Mutating a minibinder against a LytTR family DNA-binding domain

The binder covers a surface formed by the target's N-terminal helix, a stretch of loop and strand, and its C-terminal end. The target is a LytTR family DNA-binding domain-containing protein from Bacilli, possibly just one domain of it, and the binder is an 81-residue, three-helix miniprotein. All structures and binding outcomes here are computed, not measured.

Target: MQDEIINNLKYCYDSIIKQKKYAKSLFKFSVNSTTYFIDINDILFIESSHIPHLLTLATVDSKYNFYGKISDIDKDYENLYKISRSCLVNPQNIKKIEFNKREIYLKENFVKKFSLSKSKFLKAYQP

Starting binder: QKYDFSVLNFEDPKFKKLMKKVINKFFEYLENGEDKKTQKEIKKLIKKLAKEMDMTIKEVVMLAKIVLRKLVEQKLKEKKQ

Folding the sequences together gives this model.
Amino acid sequence: MQDEIINNLKYCYDSIIKQKKYAKSLFKFSVNSTTYFIDINDILFIESSHIPHLLTLATVDSKYNFYGKISDIDKDYENLYKISRSCLVNPQNIKKIEFNKREIYLKENFVKKFSLSKSKFLKAYQP
Amino acid sequence: QKYDFSVLNFEDPKFKKLMKKVINKFFEYLENGEDKKTQKEIKKLIKKLAKEMDMTIKEVVMLAKIVLRKLVEQKLKEKKQ
């Protein structure tokens, strides 16, 4: 856990030096007896639905529904960022941020609202 | 120091100062054989930055990775001929 911080930074540095794209990290979820492995680079958002505990994951070309908790995913996946109680995004896929409206524009023209408490991070984050 | 931090869009001088310390200490860590003492110092700086900016550790690490990428990529461009 504590070693994850330094290893995370070192992994990042090594990738840049080798001029490689970020190495594939997989997001894992199951629906019934089927387990899916999704490239996190393709994930735009994961959000709550109107059905309790049922989440929607959107990629550039597909959507999936599965049971889970936003808070668990935020804890378990370093490269997904919780922008509100109901939504995680992949910051790599942010196209622009409208702070006055508290809106994040993602690839494929998705727009998501973020909590005011996230403004400080988002203002510092400049892809 | 060989890196140009002016390429980073930081509005908060406290954030800029502390993030520079994190990144510079990380480069020291890489140059000095990745020792445990420097590793602990980096962790302390990250915790301090998180507390001072009212951010989570995850948020600070995510920002540090962005900063690291911009600085190193800029330096690599300067070396290509």

Each variant is built on the working design, the best so far, and compared with it. Mutations are always in the binder and come in threes, so no outcome can be assigned to one alone.

1. The modeled complex suggests that glutamine 39 to alanine, leucine 63 to lysine and arginine 69 to lysine greatly loosen binding. No reliable pose emerges. Gln39 originally rests on target Ile6, and Arg69 on target Ile16. Leu63, in helix 3, packs against target Phe121, Ala124 and Tyr125, a hydrophobic patch that probably tolerates charge poorly.

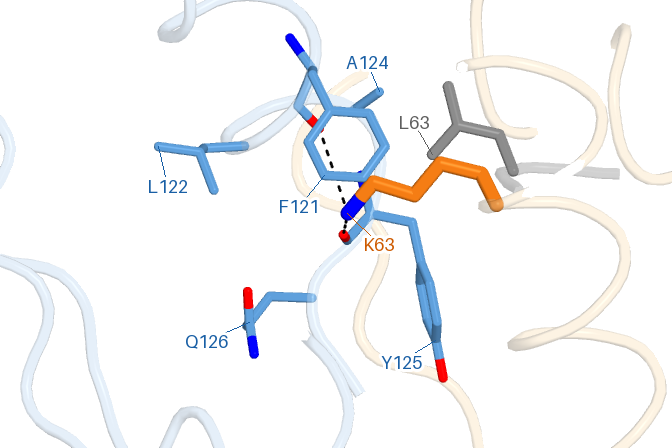
Leucine 63 to lysine near target Phe121, Ala124 and Tyr125, with the old side chain gray, the new one orange and target residues blue. Throughout, dashed lines are the polar contacts of just the one model drawn; the text counts only contacts that most of the models share.

2. With glutamine 39 to glycine, isoleucine 66 to asparagine and glutamate 73 to leucine, the binder is predicted to bind more tightly. Gly39 largely gives up target Ile6. Asn66 keeps isoleucine's packing on target Tyr125 and adds hydrogen bonds to that residue and the Gln126 backbone. Leu73 offers a hydrophobic partner to target Ile16, which glutamate only grazed. This becomes the working design.

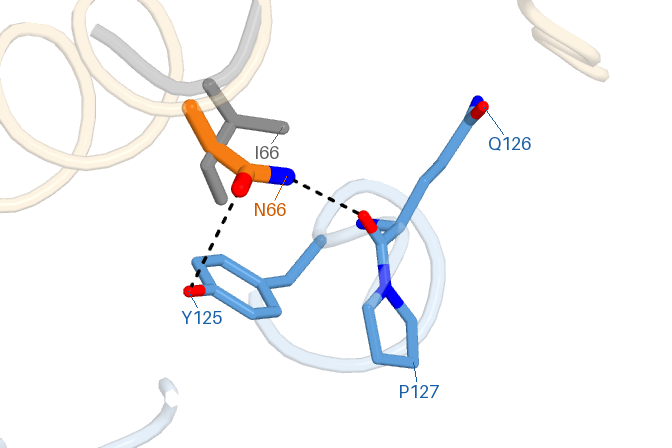
Isoleucine 66 to asparagine beside target Tyr125, Gln126 and Pro127.

3. When glutamate 59 to isoleucine, valine 61 to isoleucine and arginine 69 to alanine are introduced, the predicted complex is far weaker. Its arrangement is uncertain, leaving only the old contacts as a guide. Isoleucine cannot make Glu59's hydrogen bond to target Tyr81, and alanine lacks Arg69's reach toward target Ile16 and Gln92. Val61 had fitted against target Ile5 and Asn8.

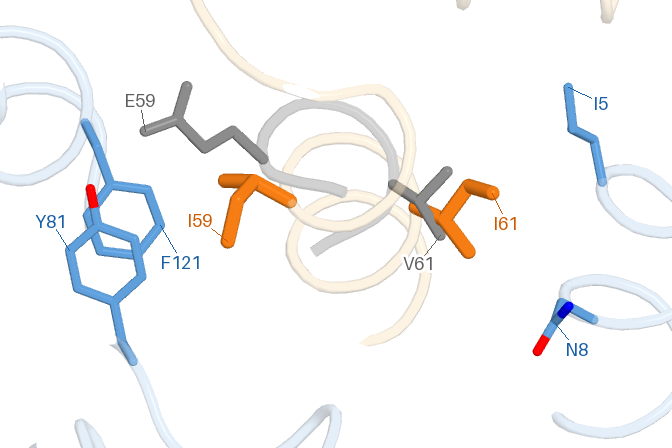
Valine 61 to isoleucine and glutamate 59 to isoleucine, with target Ile5, Asn8, Tyr81 and Phe121.

4. If glutamate 59 to alanine, valine 61 to serine and leucine 63 to aspartate are made, binding is expected to be much poorer. The binder finds no dependable placement. Ala59 cannot hydrogen-bond to target Tyr81, Ser61 offers target Ile5 less nonpolar surface, and Asp63, like lysine earlier, would bring charge to the patch around target Phe121.

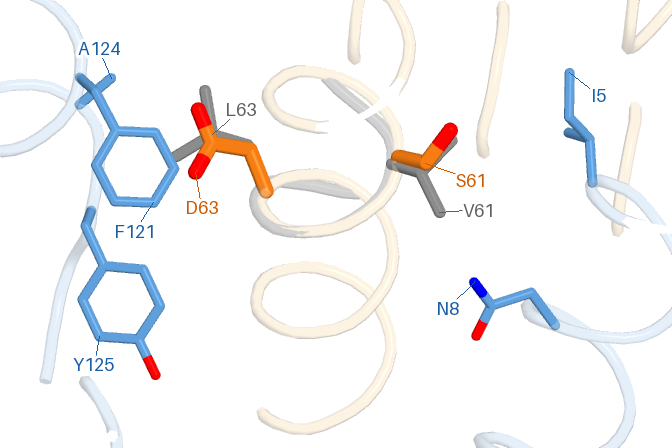
Leucine 63 to aspartate and valine 61 to serine, laid onto the working design's pose near target Ile5, Asn8, Phe121, Ala124 and Tyr125.

5. Modeling suggests that leucine 8 to tryptophan, leucine 30 to glutamate and glutamate 59 to aspartate loosen binding. Trp8 keeps contact with target Gln126 and adds a hydrogen bond to the Ala124 backbone. Glu30 stays on target Tyr13 and pairs with Lys10, but lies near the like-charged Asp14. Asp59 still packs on target Tyr81 and Phe121 yet loses the hydrogen bond, perhaps because it is shorter.

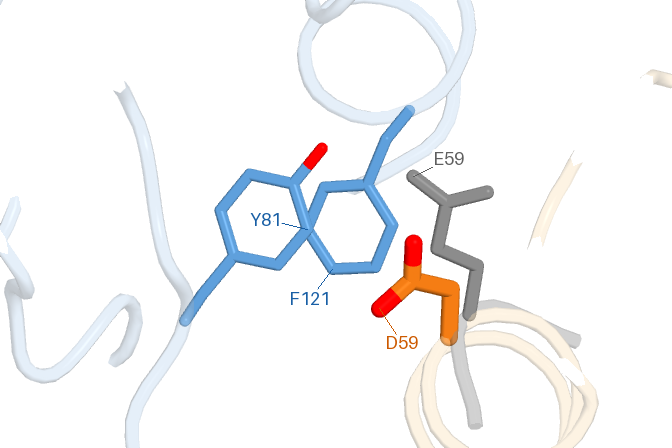
Glutamate 59 to aspartate beside target Tyr81 and Phe121.

6. For phenylalanine 27 to lysine, lysine 65 to methionine and leucine 71 to valine, the prediction is tighter binding. Position 27 lets go of target Tyr13, and position 71 has no lasting contact either way. Met65 gives up hydrogen bonds to target Asn8 and Asn79 but still packs on Asn8 and Cys12, where an uncharged chain may be easier to bury. Elsewhere, binder Tyr29, Ile46 and Met62 gain packing, while Asn66 loses its hydrogen bond to target Tyr125. This becomes the working design.

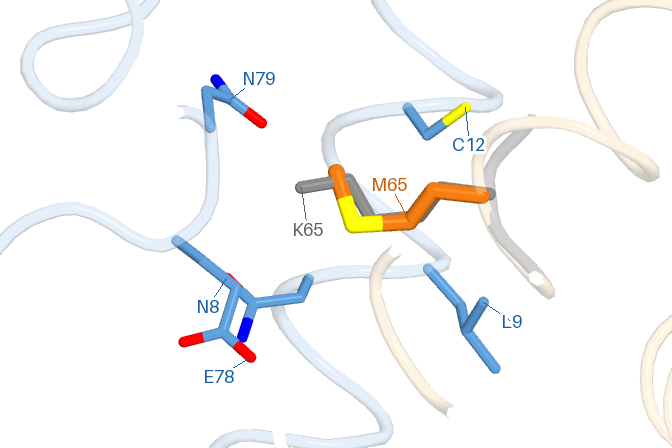
Lysine 65 to methionine among target Asn8, Leu9, Cys12, Glu78 and Asn79.

7. When glutamate 34 to alanine, lysine 47 to phenylalanine and leucine 68 to tyrosine are introduced, the modeled complex is weaker. Ala34 forfeits a salt bridge to target Lys10, and position 47 loses only a glancing contact. Leu68 sat against target Leu9 and Cys12, whereas tyrosine merely brushes Leu9, suggesting that its ring fits poorly.

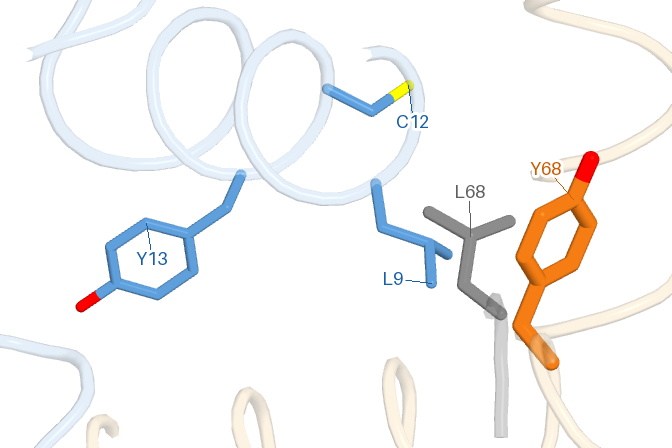
Leucine 68 to tyrosine near target Leu9, Cys12 and Tyr13.

8. If leucine 8 to lysine, asparagine 9 to glycine and lysine 43 to tyrosine are made, predicted binding is far poorer. Both loop positions, 8 and 9, release target Gln126, losing packing and a backbone hydrogen bond. In helix 2, Tyr43 lies against target Met1, Gln2 and Ile5, which apparently does not compensate for losses that include lysine's salt bridge to target Asp3.

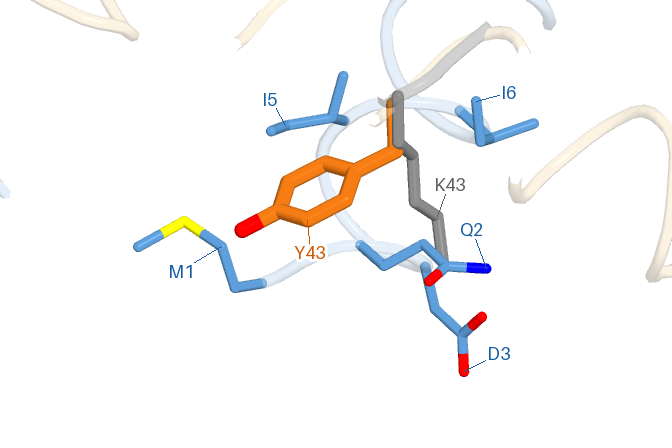
Lysine 43 to tyrosine beside target Met1, Gln2, Asp3, Ile5 and Ile6.

9. The model suggests that glutamate 34 to histidine, glutamate 59 to tyrosine and leucine 73 to phenylalanine loosen binding sharply. His34 loses the salt bridge to target Lys10, and Phe73 leaves target Ile16. Tyr59 keeps its aromatic neighbors but hydrogen-bonds to target Asp74 instead of Tyr81. Binder Asp54 also loses its salt bridge to target Lys120.

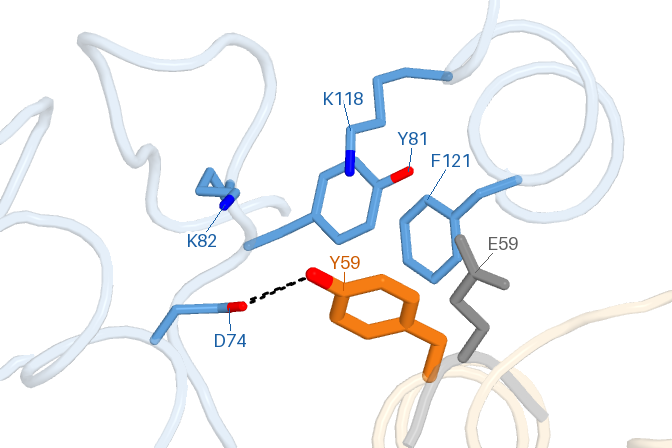
Glutamate 59 to tyrosine among target Asp74, Tyr81, Lys82, Lys118 and Phe121.

10. With lysine 58 to histidine, leucine 68 to isoleucine and arginine 69 to glutamine, the binder is predicted to bind more loosely. Lys58's amino group forms a salt bridge with target Asp74 and hydrogen-bonds to the backbone of Asp74, Tyr77 and Leu80. The shorter, mostly neutral histidine retains only packing on target Glu78, a plausible source of the decline. Ile68 and Gln69 keep their predecessors' packing, and Ile68 adds target Tyr13.

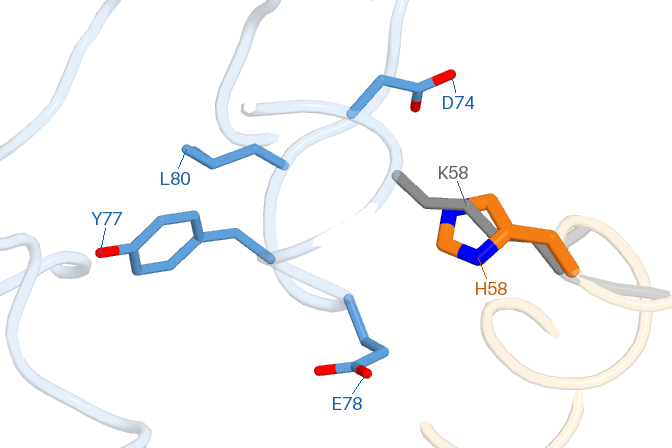
Lysine 58 to histidine beside target Asp74, Tyr77, Glu78 and Leu80.

11. When tyrosine 3 to phenylalanine, glutamate 59 to arginine and leucine 68 to glutamine are introduced, the computed complex is much weaker. No trustworthy pose results. Tyr3 had only skimmed target Tyr13, so the others are likelier causes: Arg59 reverses the charge facing target Tyr81, and Gln68 would set a polar amide against target Leu9 and Cys12.

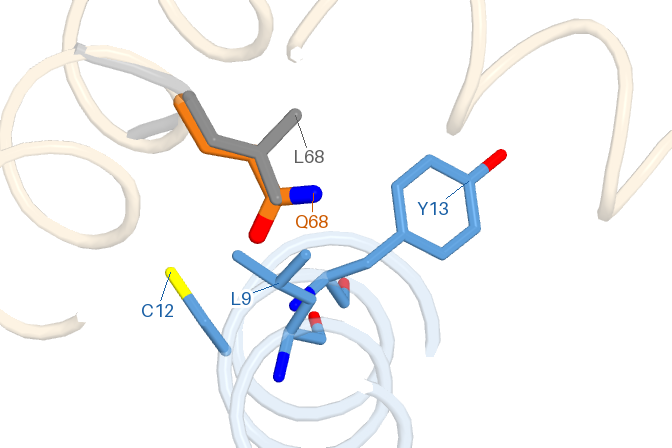
Leucine 68 to glutamine, laid onto the working design's pose near target Leu9, Cys12 and Tyr13.

12. If glutamate 34 to valine, methionine 65 to leucine and leucine 76 to isoleucine are made, binding is expected to be far poorer. Val34 cannot pair with target Lys10, and Ile76 only grazes target Ile17, on which leucine packed. Leu65 keeps methionine's partners and adds target Leu9, so its own contacts reveal no defect.

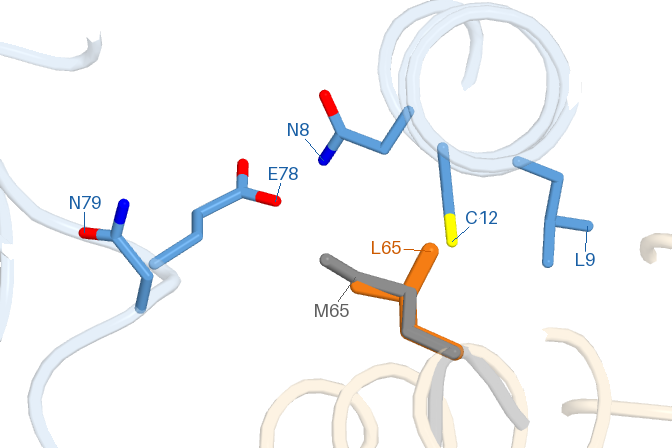
Methionine 65 to leucine among target Asn8, Leu9, Cys12, Glu78 and Asn79.

13. The modeled complex suggests that lysine 43 to serine, methionine 62 to valine and valine 72 to isoleucine greatly loosen binding. Ser43 loses the salt bridge to target Asp3. Met62's long, flexible chain contacts target Glu78 through Tyr81, Pro91 and Phe121, while valine reaches only Phe121, probably leaving this pocket underfilled. Ile72 preserves packing on target Tyr13, Ile16 and Ile17.

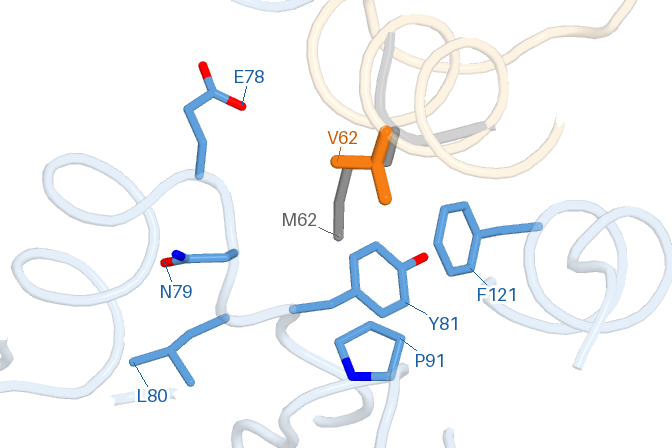
Methionine 62 to valine among target Glu78, Asn79, Leu80, Tyr81, Pro91 and Phe121.

14. For leucine 8 to isoleucine, phenylalanine 10 to aspartate and leucine 68 to methionine, the prediction is looser binding. Neither Ile8 nor Asp10 stays in touch with the target, and binder Asn9 loses its backbone hydrogen bond to target Gln126. Met68 keeps target Leu9 and Cys12 and adds Tyr13, so the released loop seems the likelier cost.

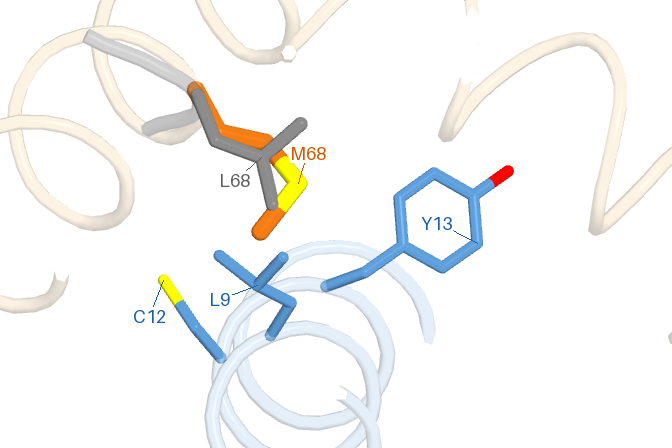
Leucine 68 to methionine near target Leu9, Cys12 and Tyr13.

15. When glycine 39 to phenylalanine, methionine 55 to glutamate and arginine 69 to tyrosine are introduced, the predicted complex is far weaker. Phe39 gains packing on target Asp3 and Ile6, and Tyr69 remains on target Ile16. Glu55, however, abandons methionine's packing on target Lys120, and binder Asp54 loses its salt bridge to that lysine. Disturbing this loop may outweigh the added contact.

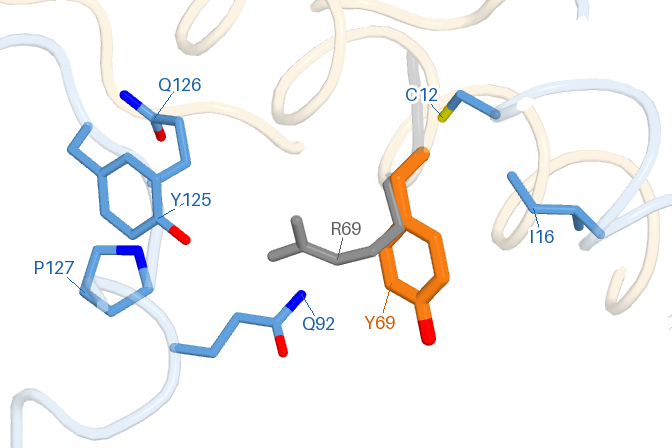
Arginine 69 to tyrosine among target Cys12, Ile16, Gln92, Tyr125, Gln126 and Pro127.

16. If phenylalanine 10 to asparagine, tyrosine 29 to isoleucine and aspartate 54 to glutamate are made, modeled binding is poorer. Glu54 preserves the salt bridge to target Lys120. The smaller Ile29 keeps target Ile6 but loses Lys10. Asn10 makes no lasting contact, and binder Leu8 and Asn9 release target Gln126. New hydrogen bonds from binder Glu11 and Asn66 apparently do not make up the difference.

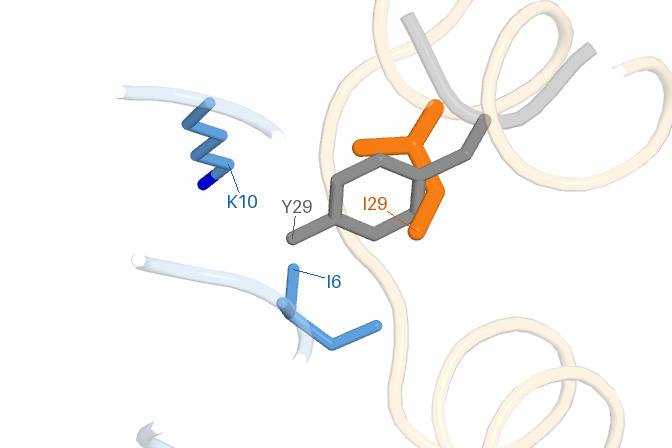
Tyrosine 29 to isoleucine beside target Ile6 and Lys10.

The best design is variant 6, which carries Gly39, Asn66 and Leu73 from variant 2 along with its own Lys27, Met65 and Val71. It is predicted to bind far more tightly than the starting binder, with a confidently modeled interface.

Final binder: QKYDFSVLNFEDPKFKKLMKKVINKFKEYLENGEDKKTGKEIKKLIKKLAKEMDMTIKEVVMLAMNVLRKVVLQKLKEKKQ

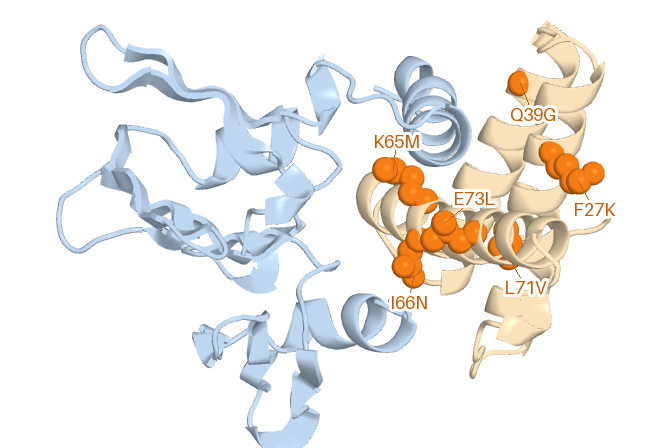
The whole final complex, with the target pale blue, the binder pale orange and side chains that differ from the start as orange spheres.

The predictions favor an interface carried by binder helix 3, though grouped mutations make each preference an inference. It calls for lysine at 58 to meet target Asp74 and the nearby backbone, and glutamate at 59 to hydrogen-bond to target Tyr81. A long hydrophobic chain suits 62, and leucine suits 63, both against target Phe121. Met65, Leu68, Arg69, Val72, Leu73 and Leu76 cover the target's N-terminal helix, while Asn66 provides a polar partner for the backbone of target Gln126.

Around this core, the models favor binder Phe26, Tyr29 and Leu30 against the same target helix, and binder Leu8 and Asn9 against target Gln126. They also favor complementary charges: binder Glu34 with target Lys10, binder Lys43 with target Asp3, and binder Asp54 with target Lys120. They argue against charge at 63, a short chain at 62, an aromatic or polar residue at 68, and trading these salt bridges or the Tyr81 hydrogen bond for extra packing.